Client: The target is UDP-N-acetylmuramoyl-tripeptide--D-alanyl-D-alanine ligase from Gordonia: MAPTVLVAPVSAGVDEVRAMLRDLVEAAAAARSSSPRVRTWAVLGELPDTDDKSENERVIEHDRLGRQAVRLAVDKTMCVGHTRAVRALHQGAVMEGSWGDEVRMVATADEAGAALADDPRWRPGSDDVILVAGADPAVMALAGIWQEGRV

The starting design is a 66-residue minibinder: MSLLEEIKELGKKYKEYFKFNLNDPKAKKHWAQIRKLRRIVRANPNDKEIIKKAREEFEELVKAIQ

The predicted pose of the binder on its target:
């Protein structure tokens, strides 16, 4: 009755989340035979700095992460936040080939939650697989949209 | 229908195939080619030379995908 949610550890940096994007698409591929309408969703806020990198290095890494989501054919990517890193995440995905129906940026977790609940283009289905990642507790709490409903 | 729209429609159809053939070298190549053409045409909408070349590459890609 509820989508599968993959939640990155709060300490997960860009490298770990990049690996989890692969886990996301592989989980959906494994589910295809029983769930032919399965879609993949990435709900991403700014990630923690686990390697003491400069702000510019972190911006570049978020841009590359956004590009990776598109390269892996993730169906929907929601970029949550207003920092340089989140803008880079969004811009990387847009530049890699997305035109807004695959990628969206929202400034706050509340806006993200509203879109995920109320916008037909941005509401995951019960067969879908979702990755949630971000250092901001409000972004991490978005996983509760689907996990609280499963009982 | 514009070349950009044609590329987007091909991309939507091919994405569904690629999602479930992620490790197939041919699928990876075609997905990358579709994304490349989309970037080039989007960035150069009024450059007749670039659009003509992109149209030719697009038509070859459509044949190769079959």
């Amino acid at each position: 009755m509820a989508p599968t949610v993959l939640v990155a550890p709060v300490s997960a940096g860009v490298d770990e989340v990049r690996a989890m994007l692969r886990d996301l698409v592989e989980a959906a591929a494994a589910a295809r035979s029983s769930s032919p309408r399965v879609r993949t969703w990435a709900v991403l806020g700014e990630l923690p700095d686990t390697d003491d990198k400069s702000e510019n290095e972190r911006v570049i890494e978020h841009d590359r992460l956004g590009r990776q989501a598109v390269r892996l054919a993730v169906d929907k990517t929601m970029c949550v936040g207003h920092t340089r890193a989140v803008r880079a995440l969004h811009q990387g995905a847009v530049m890699e080939g997305s035109w807004g129906d695959e990628v969206r940026m929202v400034a706050t977790a509340d806006e993200a939650g509203a879109a995920l609940a109320d916008d037909p283009r941005w509401r995951p289905g019960s067969d879908d697989v979702i990755l949630v990642a971000g250092a901001d507790p409000a972004v991490m709490a978005l996983a509760g949209i689907w996990q609280e409903g499963r009982v | 229908m514009s070349l950009l729209e044609e590329i987007k429609e091909l991309g939507k159809k091919y994405k569904e195939y690629f999602k479930f053939n992620l490790n197939d070298p041919k699928a990876k190549k075609h997905w990358a080619q579709i994304r490349k053409l989309r970037r080039i045409v989007r960035a150069n909408p009024n450059d007749k030379e670039i659009i003509k070349k992109a149209r030719e590459e697009f038509e070859e890609l459509v044949k190769a995908i079959q």

Consultant: All structures and binding effects here are computed predictions, not experimental findings.

Client: The first step is p.Phe20Gln/p.Arg35Leu. The binder's Phe20 rests against target Ala29, Arg32 and Val38, while its Arg35 forms a salt bridge with target Glu96 and lies against Arg71. How does the variant compare with the start?

Consultant: It is predicted to bind comparably, so the start remains the baseline. Gln20 only grazes target Arg32, and Leu35 meets target Val70 and Arg71. Removing a positive charge beside Arg71 may offset the lost contacts.

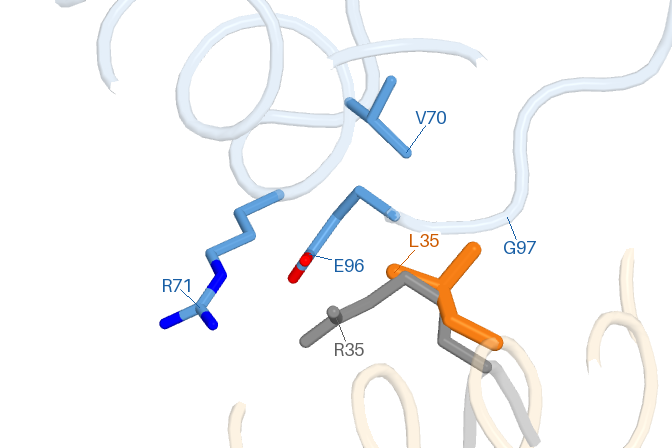
Close-up of p.Arg35Leu, with the old side chain gray, the new one orange, and target Val70, Arg71 and Glu96 blue. The close-ups each come from a single predicted structure, whose polar contacts are dashed; the text counts only contacts that most of the models share.

Client: In the binder's second helix, Arg38 touches target Trp99 and hydrogen-bonds to the Gly97 backbone, while Arg39 pairs with target Glu96. What is the impact of p.Arg38Glu/p.Arg39Leu?

Consultant: Negative, according to the prediction. Glu38 keeps only target Trp99, and Leu39 touches target Glu96 and Gly97. Losing the hydrogen bond and salt bridge probably hurts, as may adding an acid near an acidic surface.

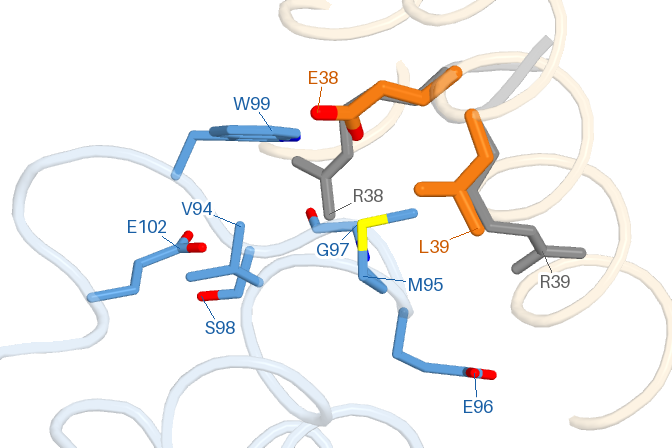
The p.Arg38Glu/p.Arg39Leu pair beside target Glu96, Gly97 and Trp99.

Client: Can p.Phe20Gln/p.Arg38Tyr out-bind the baseline? It replaces the ring by target Ala29 and the arginine on target Gly97 and Trp99.

Consultant: Yes, it is predicted to, and it becomes the baseline. Gln20 lies against target Arg32, Tyr38 covers target Gly97 and Trp99, and binder Trp31 now reaches Trp99 too. Aromatic packing plausibly helps, though neither mutation is tested alone.

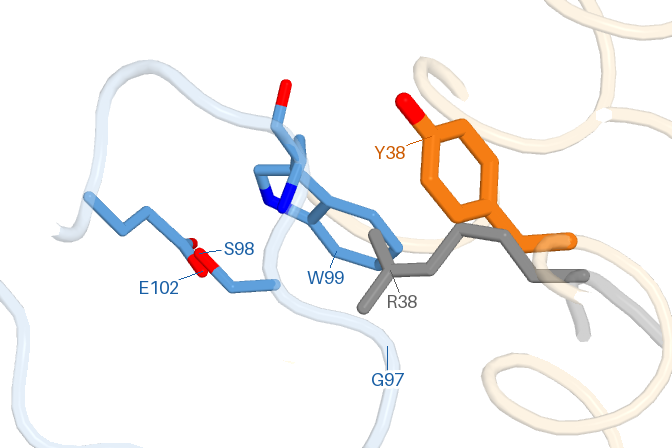
The p.Arg38Tyr site with target Gly97 and Trp99.

Client: Next, p.Lys19His/p.Gln20Val/p.Tyr38Phe changes both new residues, plus binder Lys19, which pairs with target Asp75 and touches Arg32 and Ala73. How does it compare?

Consultant: Its predicted binding is far worse. His19 hydrogen-bonds to target Arg32 and the Leu72 and Ala73 backbones, Val20 brushes target Ala29, and Phe38 keeps the tyrosine's partners. The new bonds may be poor compensation for the salt bridge.

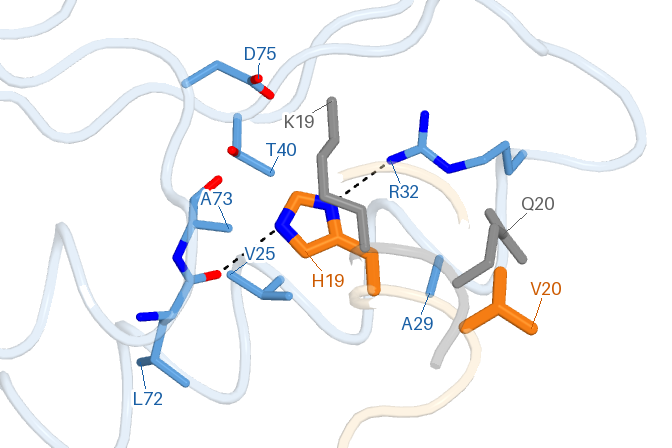
Mutations p.Lys19His/p.Gln20Val near target Ala29, Arg32, Ala73 and Asp75.

Client: Binder Lys15 touches target Ala73 and forms salt bridges with Asp75 and Glu102. One helical turn away, Lys19 shares Asp75. How would you describe the impact of p.Lys15Gln/p.Lys19Asp?

Consultant: Strongly negative, the prediction suggests. No reliable bound arrangement emerges, so the new contacts are unknown. Removing both positive charges and placing an acid near target Asp75 is a plausible cause.

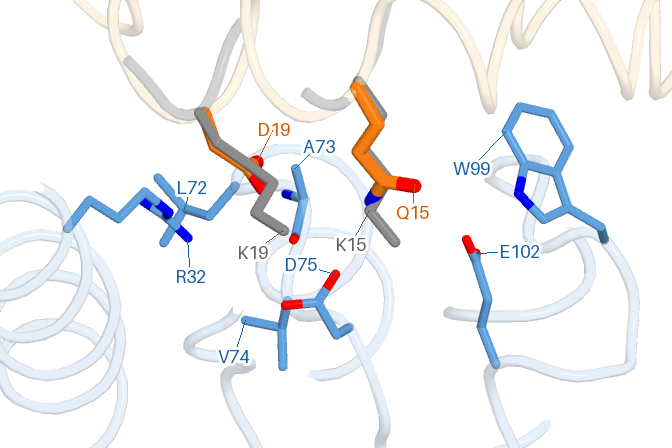
The p.Lys15Gln/p.Lys19Asp variant laid onto the baseline's pose, by target Asp75 and Glu102.

Client: Can p.Lys8Ser/p.Lys15Gln beat the baseline? Binder Lys8 lies along target Trp99, and Lys15 holds those two acids.

Consultant: No, it is predicted to fall short. Ser8 hardly reaches Trp99, and Gln15 trades its salt bridges for a hydrogen bond to the target's Ala73 backbone. Binder Trp31 also loses its bond to the target's Val70 backbone. Any of these losses could contribute.

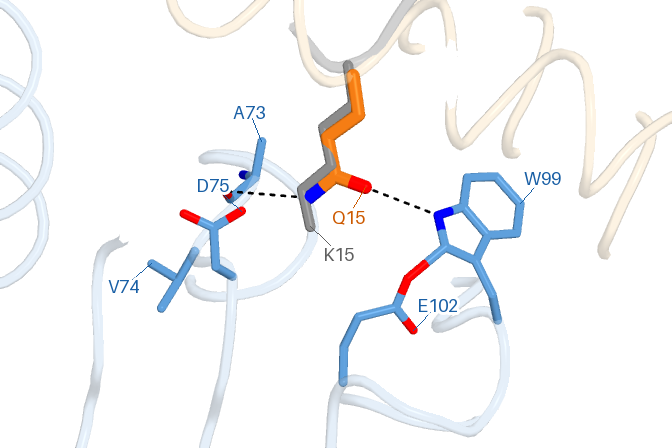
The p.Lys15Gln site with target Ala73, Asp75 and Glu102.

Client: With p.Lys19Trp/p.Arg35Ile, the binder residues paired with target Asp75 and Glu96 both change. How does binding compare?

Consultant: It is modelled as far worse. Trp19 spreads over target Val25, Ala28, Thr40, Ala73 and Asp75, while Ile35 touches only target Val70. Broader packing apparently cannot make up for the lost charge pairs, and isoleucine may fit its site poorly.

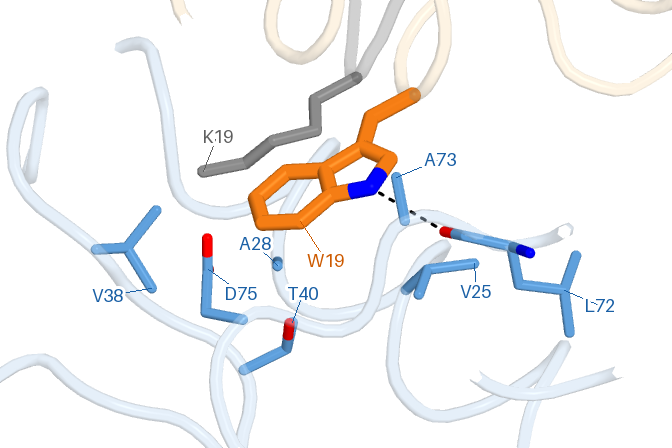
Mutation p.Lys19Trp among target Val25, Ala28, Thr40, Ala73 and Asp75.

Client: What is the effect of p.Lys15Val/p.Lys19Glu, at the two lysines that share target Asp75?

Consultant: Most likely very negative, and the prediction yields no dependable pose from which to read contacts. As with the earlier double replacement, an acidic target patch probably loses its positive partners and faces a negative one.

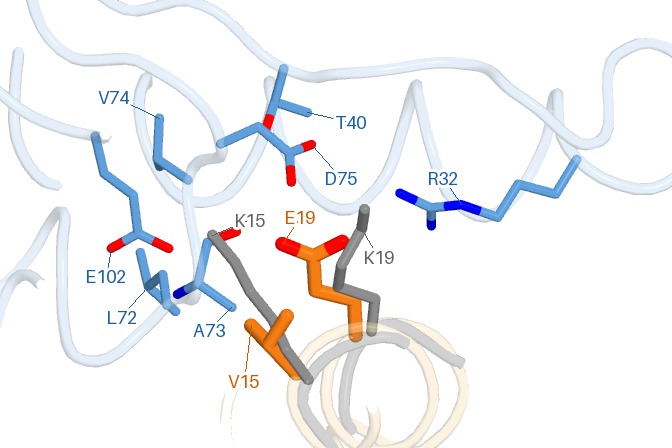
The p.Lys15Val/p.Lys19Glu variant superimposed on the baseline's pose, near target Arg32, Asp75 and Glu102.

Client: Leu22, in the binder's loop, touches target Val25. Binder Arg35 still pairs with target Glu96 beside Arg71. Can p.Leu22Ile/p.Arg35Leu out-bind the baseline?

Consultant: Yes, in the prediction it can, and both mutations carry forward. Ile22 keeps Val25, Leu35 nestles against target Val70, Arg71 and Gly97, and binder Trp31 gains packing on Arg71. Leucine may suit that arginine's hydrocarbon stem while avoiding repulsion. Yet it only tied when paired with p.Phe20Gln, so Ile22 or the surrounding residues may matter too.

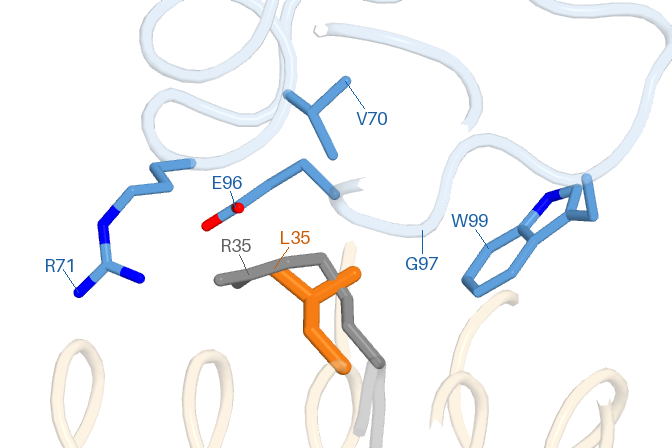
The p.Arg35Leu site with target Val70, Arg71 and Gly97.

Client: Binder Asn23 hydrogen-bonds to target Arg22, and binder Arg42 to the backbone of target Val94 and Met95. Following p.Asn23Gln/p.Arg42Leu, how does binding compare?

Consultant: It is computed to be far weaker. Gln23 bonds to target Glu26 instead, while Leu42 makes no lasting contact. The likelier cause is that leucine's side chain cannot donate hydrogen bonds to backbone carbonyls.

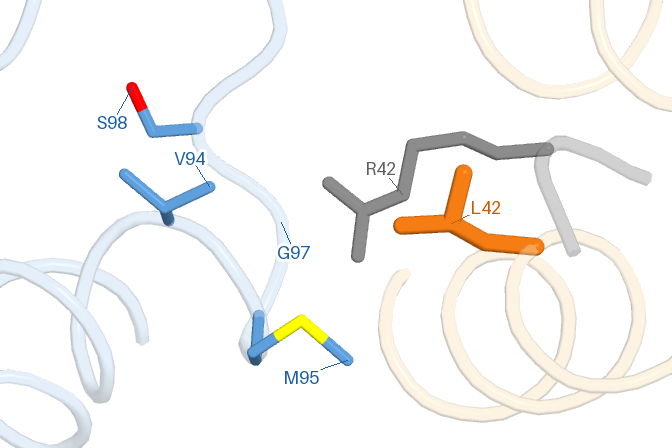
Mutation p.Arg42Leu opposite target Val94 and Met95.

Client: Binder Phe18 touches target Leu72 and Ala73, Leu35 sits against target Arg71, and Tyr38 covers target Gly97 and Trp99. What impact does p.Phe18Tyr/p.Leu35Arg/p.Tyr38Arg have?

Consultant: A large negative one is expected. Tyr18 loses Leu72, and Arg38 keeps the tyrosine's neighbors. Arg35 regains target Glu96 but again puts its charge beside Arg71, where binder Trp31 loses packing. This face seems to prefer uncharged packing, though the three effects cannot be separated.

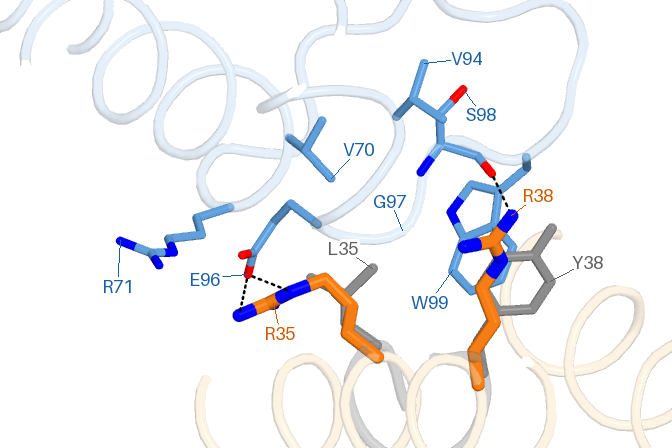
The p.Leu35Arg/p.Tyr38Arg pair with target Arg71, Glu96, Gly97 and Trp99.

Client: Can p.Lys8Gln/p.Lys15Gln outdo the baseline? These are the lysines on target Trp99 and the Asp75 and Glu102 pair, respectively.

Consultant: No, its predicted binding falls far short. Both glutamines hydrogen-bond to Trp99, Gln8 through the target's backbone, but the salt bridges from position 15 disappear. Neutral hydrogen bonds appear to be an inadequate substitute.

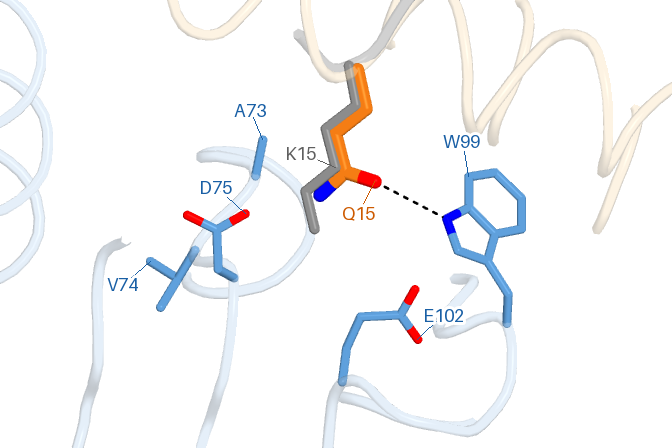
Mutation p.Lys15Gln beside target Asp75, Trp99 and Glu102.

Client: How does p.Lys15His/p.Tyr38Trp compare? It changes that same acid-binding lysine and the tyrosine over target Gly97 and Trp99.

Consultant: It binds far worse in the model. His15 touches target Asp75 and bonds to the Ala73 backbone, and Trp38 adds a bond to the target's Ser98 backbone. Histidine is shorter than lysine and usually neutral, so the missing salt bridges are again suspect, although the bulkier Trp38 may contribute.

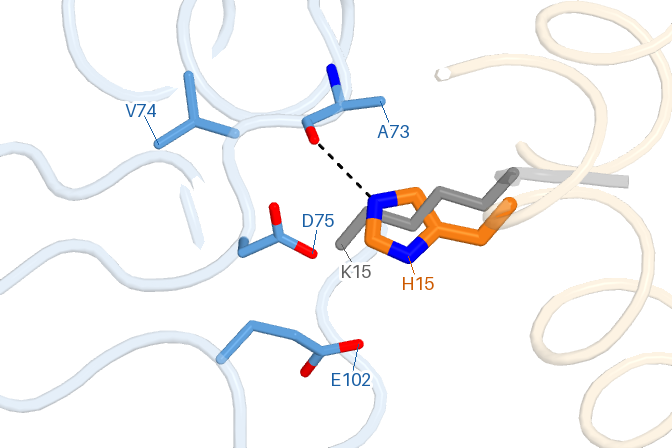
The p.Lys15His site with target Ala73, Asp75 and Glu102.

Client: Binder Lys8 leans on target Trp99, which binder Gly11 only skims. How would you describe the impact of p.Lys8Asp/p.Gly11Ala?

Consultant: Strongly negative, by prediction. Neither new residue holds a contact, and binder Leu35 loses target Gly97. Aspartate probably lacks the reach to cover the tryptophan ring, and alanine's added methyl might disturb the fit.

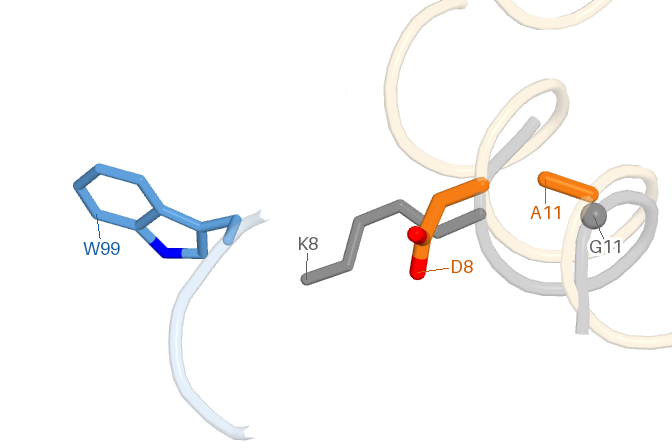
Mutations p.Lys8Asp/p.Gly11Ala near target Trp99.

Client: Can p.Tyr38Glu/p.Arg42Gln out-bind the baseline? It replaces the ring on target Gly97 and Trp99 and the arginine bonded to target Val94 and Met95.

Consultant: No, it is expected to fall well short. Glu38 hydrogen-bonds to Trp99 but gives up the packing, and Gln42 finds no stable partner. Both changes plausibly loosen the second helix's hold.

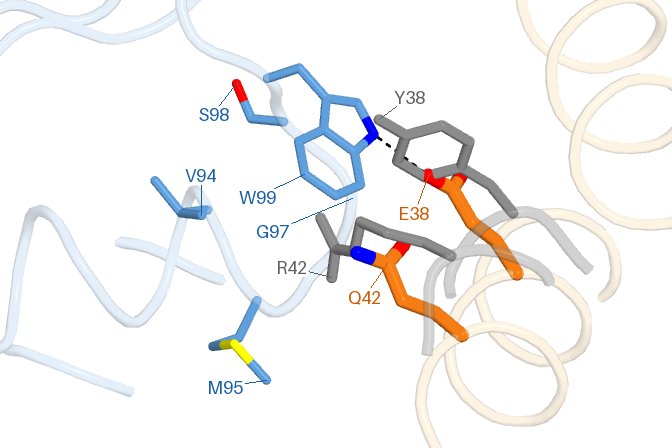
The p.Tyr38Glu/p.Arg42Gln pair by target Val94, Met95, Gly97 and Trp99.

Client: Binder Asn23 bonds to target Arg22, and binder Arg39 engages both the side chain and backbone of target Glu96. How does p.Asn23Gln/p.Arg39Met compare?

Consultant: Predicted binding is much worse. Gln23 scarcely meets target Glu26, Met39 settles on target Met95, and binder Arg42 loses its bond to Met95. Losing Glu96 is a likely cost, though Gln23 has now appeared in two weaker variants and may share the blame.

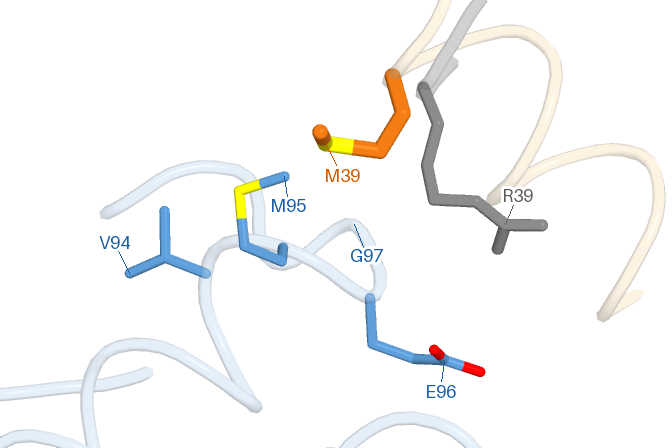
Mutation p.Arg39Met beside target Met95 and Glu96.

Client: What is the impact of p.Asn23Lys/p.Ala32Ile/p.Val41Ala? Of these binder residues, only Asn23 has a persistent contact, its bond to target Arg22.

Consultant: Positive, the prediction indicates, and this becomes the baseline. Lys23 lies against target Glu26, Ile32 reaches target Arg71, and Ala41 stays off the interface. Extra packing and a positive charge near Glu26 could both help, although no salt bridge appears there. The contacts suggest no role for Ala41.

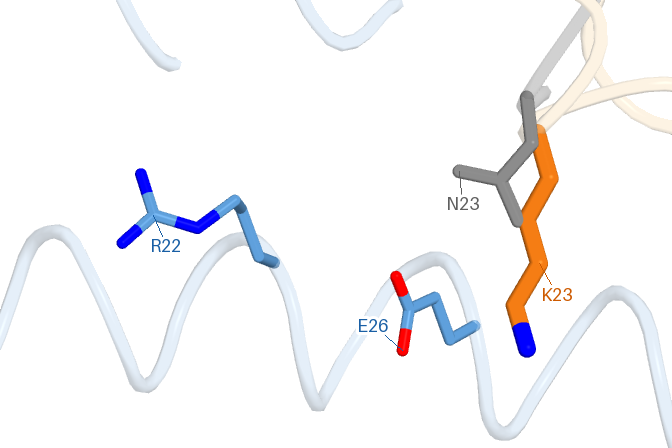
The p.Asn23Lys site with target Arg22 and Glu26.

Client: Binder Lys19 pairs with target Asp75 beside Arg32, and binder Arg42 holds target Val94 and Met95. Can p.Lys19Arg/p.Arg42Asp beat the baseline?

Consultant: No, it is computed to fall far short. Arg19 keeps the salt bridge and bonds to the target's Val38 backbone, but approaches the target's own Arg39. Asp42 has no steady contact. The lost backbone bonds probably matter, perhaps along with repulsion at position 19.

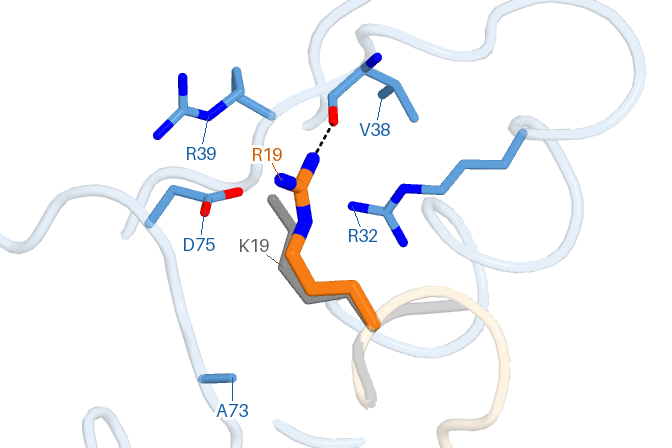
Mutation p.Lys19Arg among target Arg32, Val38, Arg39 and Asp75.

Client: Binder Gln20 touches target Arg32, Ile22 spans target Val25, Glu26 and Ala29, and Tyr38 covers target Gly97 and Trp99. How does p.Gln20Asp/p.Ile22Leu/p.Tyr38Arg compare?

Consultant: It is predicted to bind worse. Asp20 and Arg38 gain salt bridges to target Arg32 and Glu102, respectively, but Leu22 misses Ala29, and neither Arg38 nor binder Trp31 packs against Trp99. The lost packing seems to outweigh the new charge pairs.

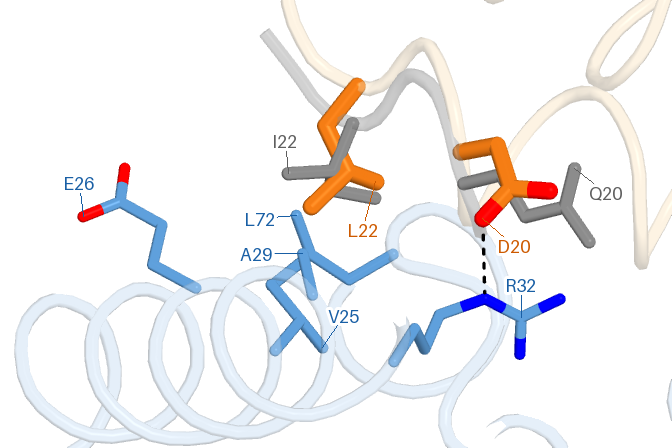
The p.Gln20Asp/p.Ile22Leu pair near target Val25, Glu26, Ala29 and Arg32.

Client: Which design is best overall?

Consultant: The one carrying p.Phe20Gln/p.Leu22Ile/p.Asn23Lys/p.Ala32Ile/p.Arg35Leu/p.Arg38Tyr/p.Val41Ala. It is predicted to bind far better than the start, with a confidently modelled interface.

Its sequence is: MSLLEEIKELGKKYKEYFKQNIKDPKAKKHWIQILKLYRIARANPNDKEIIKKAREEFEELVKAIQ

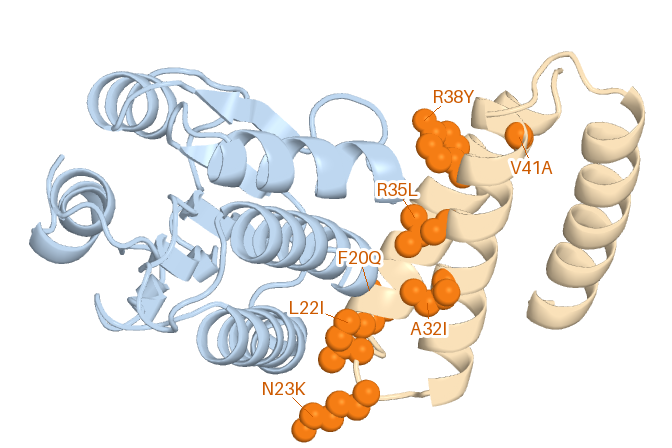
The final complex, with the target pale blue, the binder pale orange, and side chains that differ from the start as orange spheres.

Client: What does this target want from a binder?

Consultant: The predictions favor long, positive side chains at binder positions 15 and 19, facing target Glu102 and Asp75. They also favor binder Arg39 against target Glu96, and binder Arg42 donating hydrogen bonds to the target's Val94 and Met95 backbone.

Between these polar anchors they favor nonpolar and aromatic packing: Phe18 on target Leu72 and Ala73, Ile32 and Leu35 around target Arg71, and Tyr38 with the long Lys8 on target Trp99. Binder Trp31, never varied, links these patches and bonds to the target's Val70 and Arg71 backbone. In the binder's loop, Ile22 and Lys23 cover the target helix around Glu26.

The predictions argue against neutralizing or reversing the anchors, shortening Lys8, or putting a charge at position 38, even where new hydrogen bonds appear. Because every step combines mutations, each preference for a single position remains an inference.